# Fitting a nanobody to the helices and loops of a heavy-metal-associated domain

How does a binder grip a surface where a small nonpolar patch lies among charged side chains and exposed backbone? Burying the patch is favorable, but polar groups that lose their water need new partners. This site on a heavy-metal-associated domain-containing protein from Bacillota poses that problem.

Target sequence: MKKKVVVVGMKCENCAKHIKEAISNVEGVTSADINISNKSVIVETNTEVSDEAIKLAVNSEKYKVVEIETI

Starting nanobody: EVQLVESGGRLVRTGGSLRLSCAASGFISGIYQVGWFRQAPGKEREVVAAIHYYGSDAWHADFVKGRFTISRDNAKNTVYLQMNSLKPEDTAVYYCAALVRTPTGRLYLYWGQGTQVTVSS

Here is the predicted structure of the unmutated complex.
């Protein structure tokens, strides 16, 4: 299963690294590929992973998930 | 395994205030982040606010900013949601959820059973 996660506030490589690590640690996530220029993360999963788990893993004072789309 | 129990939901009038509590038990040393979600009838569940359990970082959804404040008291293993200036559209079941890091380093999401908040006009 793939999800496109749009994150506001992801502006640099260190920001992207933190977001990738947070999402990658969520149980069921197999990969997280960051695209800084379009502010998105393509998340692959081997089990059902809730949008709420992704939001909690990413959202912070600096970064906010504004959209999750199953693709 | 972590258990979460919400409390404090009740009927309040528009403009009123209410504090919700989420008490955590079980494997609380693994708690990474705790958040509040809400679900109104016929709507999808939406994130309201979250806080790092052992850090200083907290955030709030834009639709509650300035009205709701998340906080925690780790001595009581409890996370709070202070809700001020309540509106009828805040009527929902409010759920506490926790991301918990297991010994293998993976994050699992645990849910409470919810507490009903009703805001009358």
């Amino acid at each position: 299963m793939k999800k496109k996660v749009v994150v506001v506030g992801m502006k640099c490589e260190n920001c992207a690294k933190h977001i990738k690590e947070a999402i990658s640690n969520v149980e069921g996530v197999t990969s997280a590929d960051i695209n800084i220029s379009n502010k998105s993360v393509i998340v692959e999963t081997n089990t059902e992973v809730s949008d709420e788990a992704i939001k909690l893993a990413v959202n912070s004072e600096k970064y906010k998930v504004v959209e999750i789309e199953t693709i | 395994e972590v258990q979460l129990v919400e409390s404090g939901g009740r009927l309040v009038r528009t403009g009123g205030s209410l504090r919700l509590s989420c008490a955590a038990s079980g494997f609380i040393s693994g708690i990474y982040q705790v958040g509040w979600f809400r679900q109104a009838p016929g709507k999808e569940r939406e994130v309201v606010a979250a806080i790092h359990y052992y850090g200083s970082d907290a955030w709030h959804a834009d639709f509650v900013k300035g009205r709701f404040t998340i906080s925690r008291d780790n001595a009581k293993n409890t996370v709070y949601l202070q809700m001020n200036s309540l509106k009828p559209e805040d009527t929902a079941v409010y759920y506490c959820a926790a991301l918990v890091r297991t010994p293998t380093g993976r994050l699992y999401l645990y849910w409470g059973q919810g507490t009903q908040v009703t805001v009358s006009s």

All structures here are modelled, and all binding outcomes are predicted from them rather than measured. Numbering is sequential along each chain, not by an antibody scheme. Each step changes the template, meaning the best design so far.

The target's nonpolar patch is helical and comprises Ala53, Leu56 and Ala57. It is flanked by a helix end and loop from Ser24 to Val29, and by a polar stretch from Asn59 to Lys64.

## CDR3 at the helix end

Step 1 makes Q33N/D57L/R106Y. The binder's Gln33 rests on target Leu56, while its Asp57 has no steady partner. Its Arg106 hydrogen-bonds to the backbone of target Ser24, Val26 and Val29 and forms a salt bridge with Glu27. Following these changes, the target is predicted to be bound far worse than by the template. The variant cannot be placed reliably, so contacts offer no explanation.

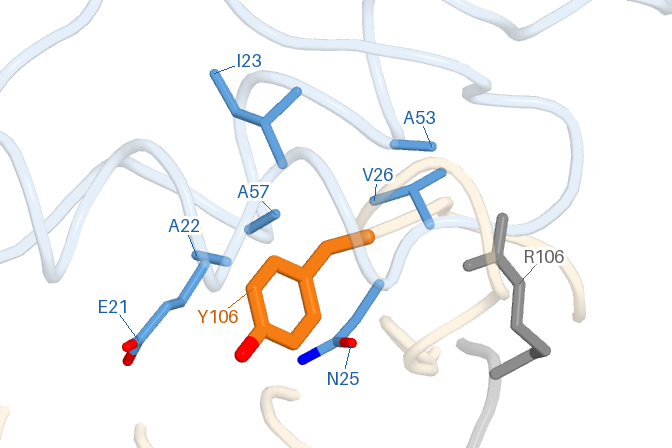
R106Y laid onto the template's pose near target Ala22, Asn25 and Val26, with the old side chain gray, the new one orange and target residues blue. Here and below, any dashes link polar atoms that lie close in one sampled model; a bond that most other predictions lack is treated as absent in the text.

Step 2 makes R106Y/L109I, replacing the same arginine and a CDR3 leucine that lies against target Glu52 and Ala53. Computed against the template, the outcome is negative for binding. Ile109 keeps the leucine's contacts, but Tyr106 merely leans on target Glu27, and binder Tyr108 loses its hydrogen bond to that residue. A rigid ring may fit this loop poorly, though neither change is isolated.

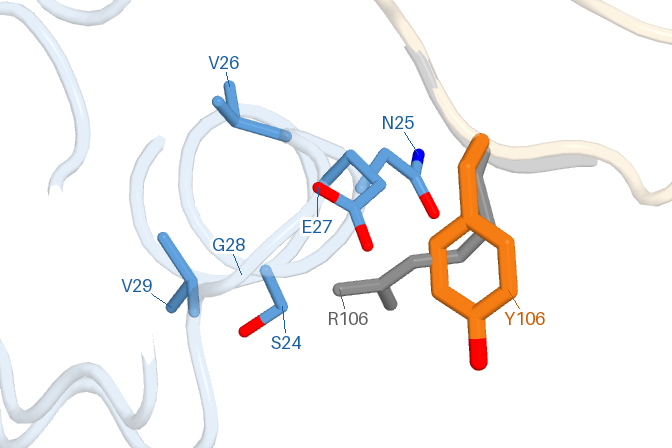
R106Y beside target Ser24 through Val29.

## CDR1 and the rim of the site

Step 3 makes Q33R at the CDR1 glutamine touching target Leu56. Relative to the template, predicted binding improves, and the change is carried forward. Arg33 still covers target Leu56 and adds hydrogen bonds to the backbone of Leu56 and Asn59, while framework Val47 meets target Lys55. Arginine probably suits this boundary because its nonpolar stem can lie on the leucine while its tip reaches backbone carbonyls.

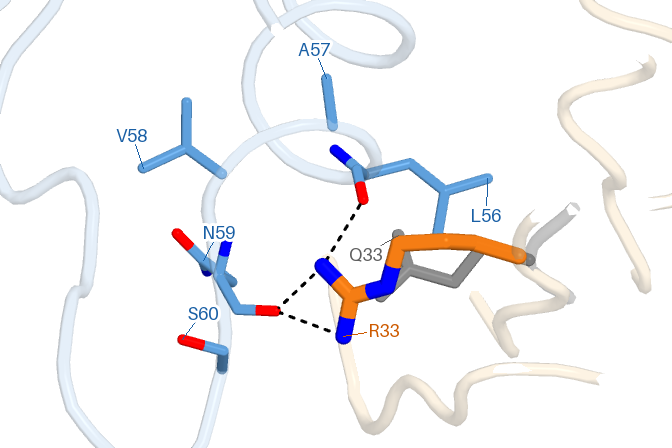
Q33R beside target Leu56 through Ser60.

Step 4 makes A58I/Y108K. In CDR2, Ala58 grazes target Glu61; in CDR3, Tyr108 lies against target Glu27. With this pair built in, the target is expected to find the binder a tighter partner, and both changes join the template. Each new side chain keeps its predecessor's contact. Binder Asp57 now touches target Ser60, and binder Arg106 rests against Glu27 without its salt bridge. Lysine may complement the acidic loop, but its share cannot be separated from the isoleucine's.

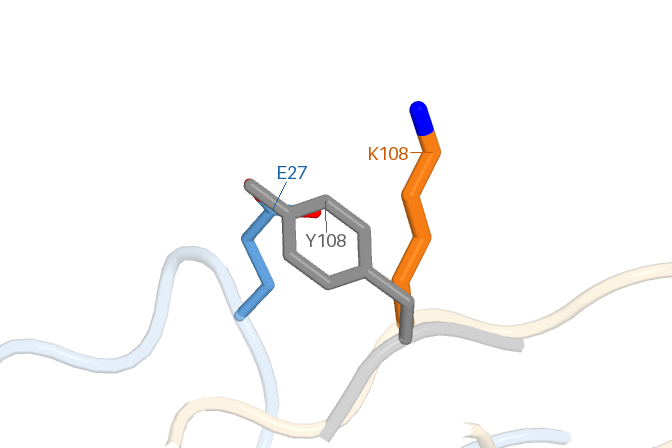
Y108K beside target Glu27.

Step 5 makes I28T/H52E, at CDR1 and CDR2 positions with no lasting target contact. Assessed in the model, the binder outperforms the template and replaces it. Neither new residue engages the target, and framework Phe37 loses touch with target Leu56. The contacts do not explain this gain.

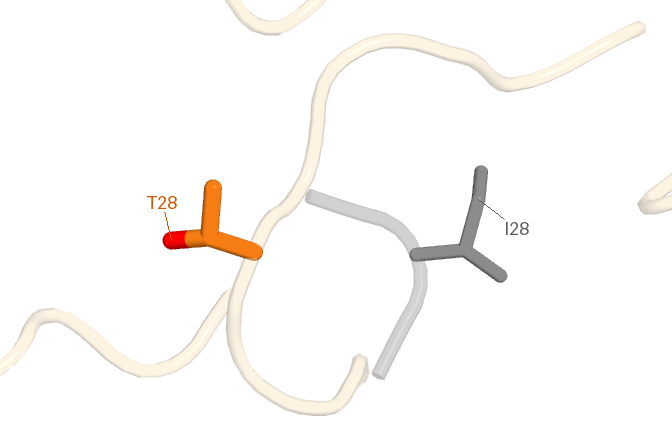
I28T with the old binder laid onto the new pose and no target residue near enough to draw.

## CDR3 and CDR2 across the patch and its flanks

Step 6 makes T102Q/T104S/R106K in CDR3. Thr102 brushes target Glu27, Thr104 has no steady partner, and Arg106 holds the target backbone at the helix end. The modelled complex is about as tight as the template's, so the template stays. Gln102 and Ser104 remain peripheral. Lys106 keeps the hydrogen bond to target Ser24 and lies along Asn25 and Glu27, suggesting that another flexible cation can serve here.

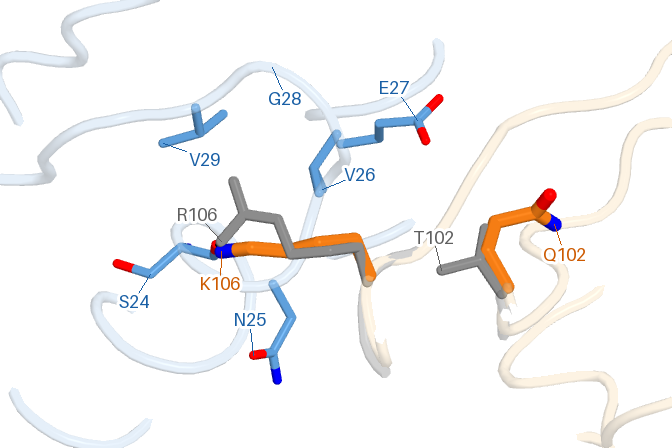
R106K and T102Q beside target Ser24 through Val29.

Step 7 makes D57L/L99F/L107D. Binder Asp57 touches target Ser60 and hydrogen-bonds to the backbone of Glu61, close to its like charge. In CDR3, Leu99 covers target Leu56 and Ala57, and Leu107 pairs backbone to backbone with target Asn25 and Glu27. Following these changes, the target is predicted to be bound worse than by the template.

Asp107 preserves the pairing, Leu57 loses the hydrogen bond, and Phe99 spreads onto target Val26 and Ala53. Among other shifts, binder Arg33 trades packing on target Ala57 for a backbone hydrogen bond, and binder Leu109 leaves target Glu52. The ring may disturb its neighbors, but any of these changes could contribute.

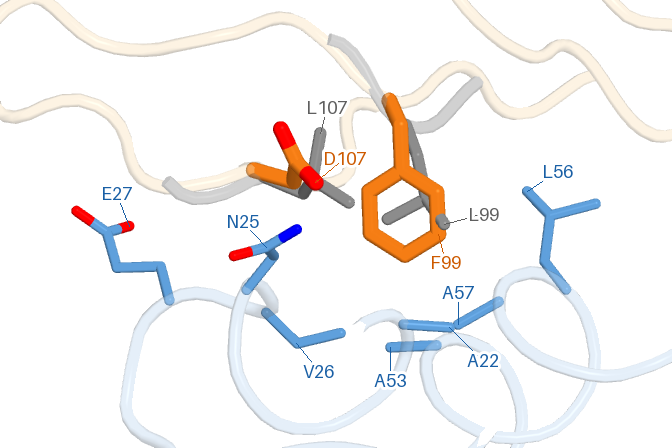
L99F and L107D near target Asn25, Val26, Glu27, Ala53, Leu56 and Ala57.

Step 8 makes R106K alone, replacing the arginine bonded to target Ser24, Val26 and Val29. The computed outcome is flat for binding, and the template keeps arginine. Lysine makes the same contacts as in step 6, so the bonds to Val26 and Val29 appear dispensable or compensated.

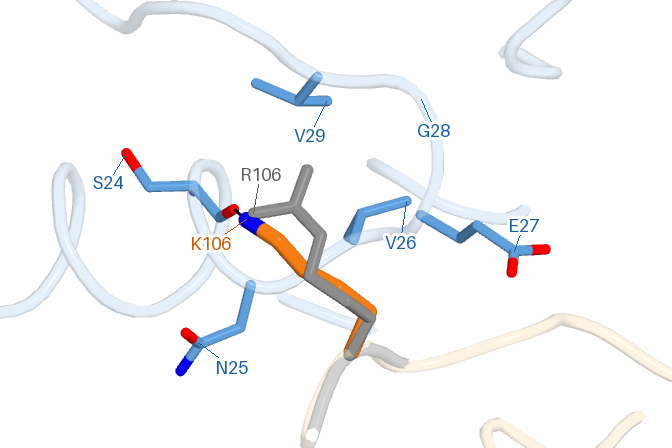
R106K beside target Ser24 through Val29.

Step 9 makes I58K/W59T/R106M. Besides that arginine, it replaces binder Ile58, which grazes target Glu61, and Trp59, which lies across target Asn59, Ser60 and Lys64. Predicted binding is essentially unchanged, and the template stays.

Met106 rests on target Asn25 and Glu27 without the arginine's hydrogen bonds, and binder Arg33 loses its bond to target Leu56. Meanwhile, binder Thr59 bonds to the backbone of target Ser60, and the backbone of binder His60 bonds to target Lys64. Gains may offset losses, or a flexible shape may matter more than charge at position 106.

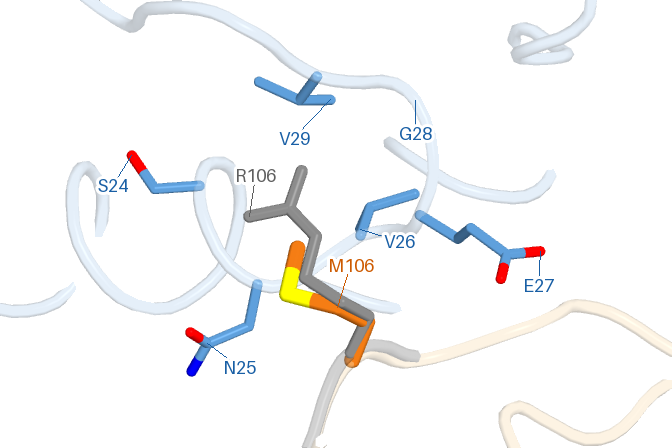
R106M beside target Ser24 through Val29.

Step 10 makes G35Y/D57I/L107I. Binder Gly35 just reaches target Leu56, Asp57 meets target Ser60 and Glu61, and Leu107 pairs with target Asn25 and Glu27. With these changes, the target is expected to find the binder a far looser partner than the template. No dependable pose emerges. A tyrosine may not fit where glycine sat, but that is conjecture.

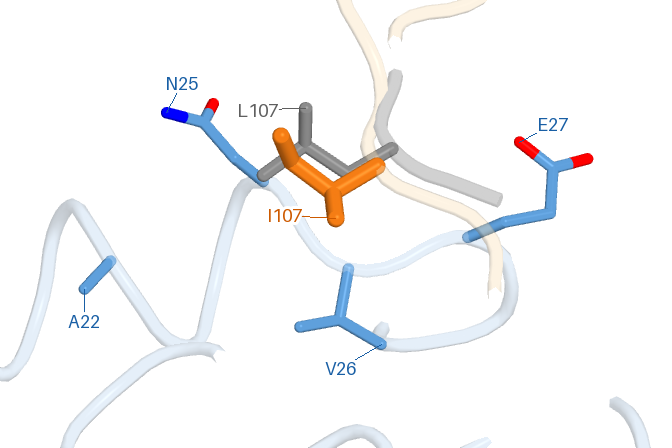
L107I near target Ala22, Asn25, Val26 and Glu27.

Step 11 makes Y32A/R106K/L107H. Binder Tyr32 skims target Ala22 and Ala57, while binder Arg106 and Leu107 hold the backbone at the helix end. Assessed in the model, this binder outperforms the template, and all three changes are carried forward.

Ala32 has no steady contact. Lys106 bonds to the backbone of target Ser24 and Val29, and His107 preserves both the backbone pairing and the packing on target Asn25. Since R106K alone is neutral, the gain plausibly involves trimming position 32, placing a more polar residue against Asn25, or the combination.

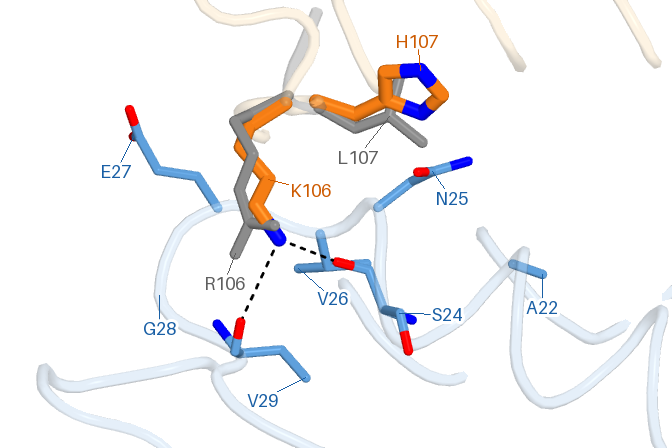
R106K and L107H beside target Ala22 and Ser24 through Val29.

Step 12 makes T102V, where the binder's threonine brushes target Glu27. The modelled complex is about as tight as the template's, and the change is not kept. Valine makes the same glancing contact, so the hydroxyl probably contributes little.

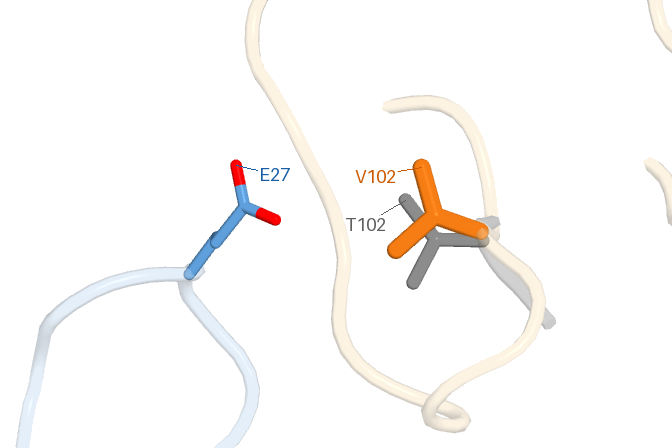
T102V beside target Glu27.

## The helical patch and the adjoining polar loop

Step 13 makes L99Y at the binder leucine covering target Leu56 and Ala57. Following this change, the target is predicted to be bound worse than by the template. Tyr99 adds contacts with target Val26 and Ala53, including a hydrogen bond to the Ala53 backbone, but binder Arg33 no longer lies against Leu56 and Ala57. The ring seems to gain its contacts at a neighbor's expense, much as phenylalanine may in step 7.

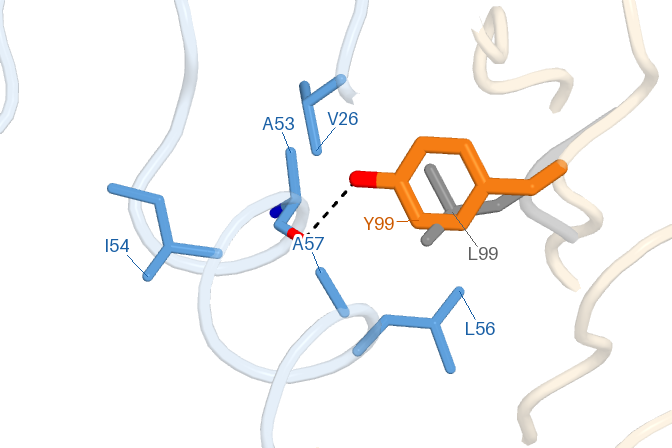
L99Y among target Val26, Ala53, Leu56 and Ala57.

Step 14 makes L99Y/K106I, replacing that leucine and the binder lysine bonded to target Ser24 and Val29. Computed against the template, the outcome is strongly negative for binding. Tyr99 makes the same contacts as before, while Ile106 touches only target Glu27. Comparison with step 13 points to an added cost from isoleucine. Methionine also lacks the hydrogen bonds yet is tolerated in step 9, so the short, branched shape may be the trouble.

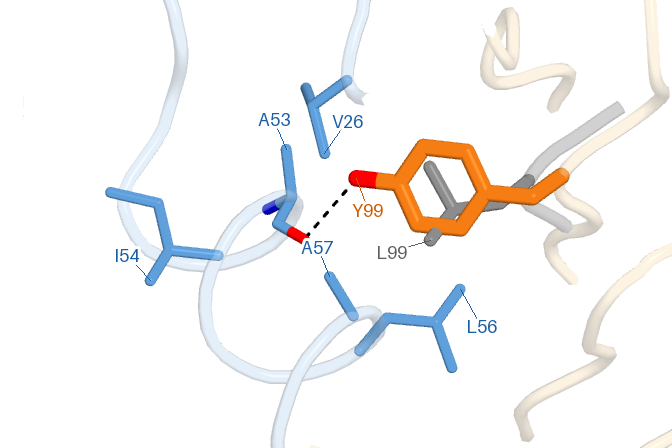
L99Y in the L99Y/K106I variant, among target Val26, Ala53, Leu56 and Ala57.

Step 15 makes I58H at a CDR2 residue lightly touching target Ser60 and Glu61. Predicted binding holds roughly level, and the template stays. His58 gains a backbone-to-backbone hydrogen bond with target Glu61, which may do little more than replace a bond to water.

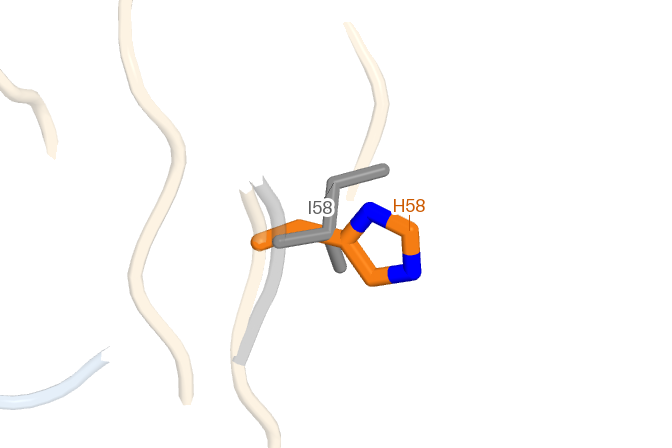
I58H, with no target residue near enough to draw.

Step 16 makes W59Q/L99N. Binder Trp59 spans target Asn59, Ser60 and Lys64, and Leu99 covers target Leu56 and Ala57. With this pair, the target is expected to find the binder a looser partner than the template. Gln59 hydrogen-bonds to target Asn59 and the backbone of Ser60 and Tyr63 but leaves Lys64, while Asn99 loses target Ala57. The new polar bonds probably fail to repay the lost nonpolar cover, though neither change is isolated.

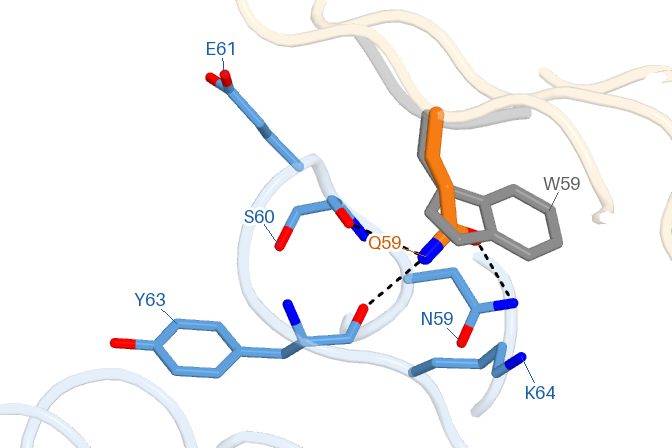
W59Q beside target Asn59, Ser60, Glu61, Tyr63 and Lys64.

Step 17 makes W59R/A97Y, replacing the same tryptophan and a CDR3 alanine that just reaches target Leu56. Assessed in the model, the binder falls far short of the template. It has no reliable pose, so crowding by Tyr97 and repulsion between Arg59 and target Lys64 remain guesses.

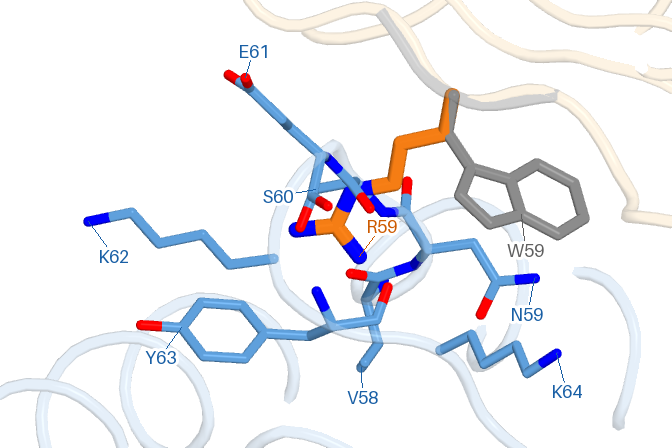
W59R laid onto the template's pose, beside target Val58 through Lys64.

## The whole interface

The best design is the template from step 11, carrying I28T/Y32A/Q33R/H52E/A58I/R106K/L107H/Y108K. It is predicted to bind far better than the starting nanobody, and its interface is modelled with confidence.

Final sequence: EVQLVESGGRLVRTGGSLRLSCAASGFTSGIARVGWFRQAPGKEREVVAAIEYYGSDIWHADFVKGRFTISRDNAKNTVYLQMNSLKPEDTAVYYCAALVRTPTGKHKLYWGQGTQVTVSS

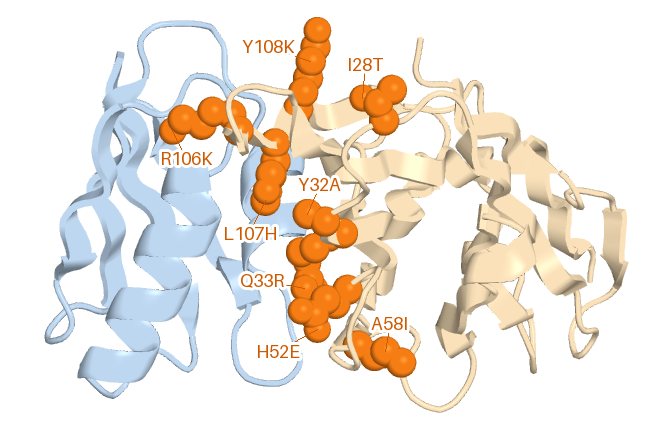
The final complex, with the target pale blue, the binder pale orange and side chains that differ from the start as orange spheres.

At the helical patch, the predictions favor arginine at binder position 33, combining nonpolar contact with backbone hydrogen bonds, and a medium-sized aliphatic residue, leucine, at 99. Binder Phe37, Leu109 and Trp111 pack around target Glu52, and binder Val47 meets target Lys55.

At the helix end, they favor a long, flexible side chain at binder position 106, such as lysine or arginine. Position 107 pairs through its backbone, and the best design has histidine there, followed by Lys108 beside target Glu27. On the other flank, it retains Asp57 and Trp59 against the polar loop, and Asp62 in a salt bridge with target Lys64. Binder positions 58 and 102 are more permissive.

The predictions disfavor tyrosine at binder position 99 and, alongside it, isoleucine at 106. With less certainty, because the changes come in groups, they also disfavor phenylalanine or asparagine at 99, tyrosine at 35, 97 or 106, and nonpolar replacements for Asp57. Overall, they favor side chains that fit beside their neighbors over those that simply touch more of the target.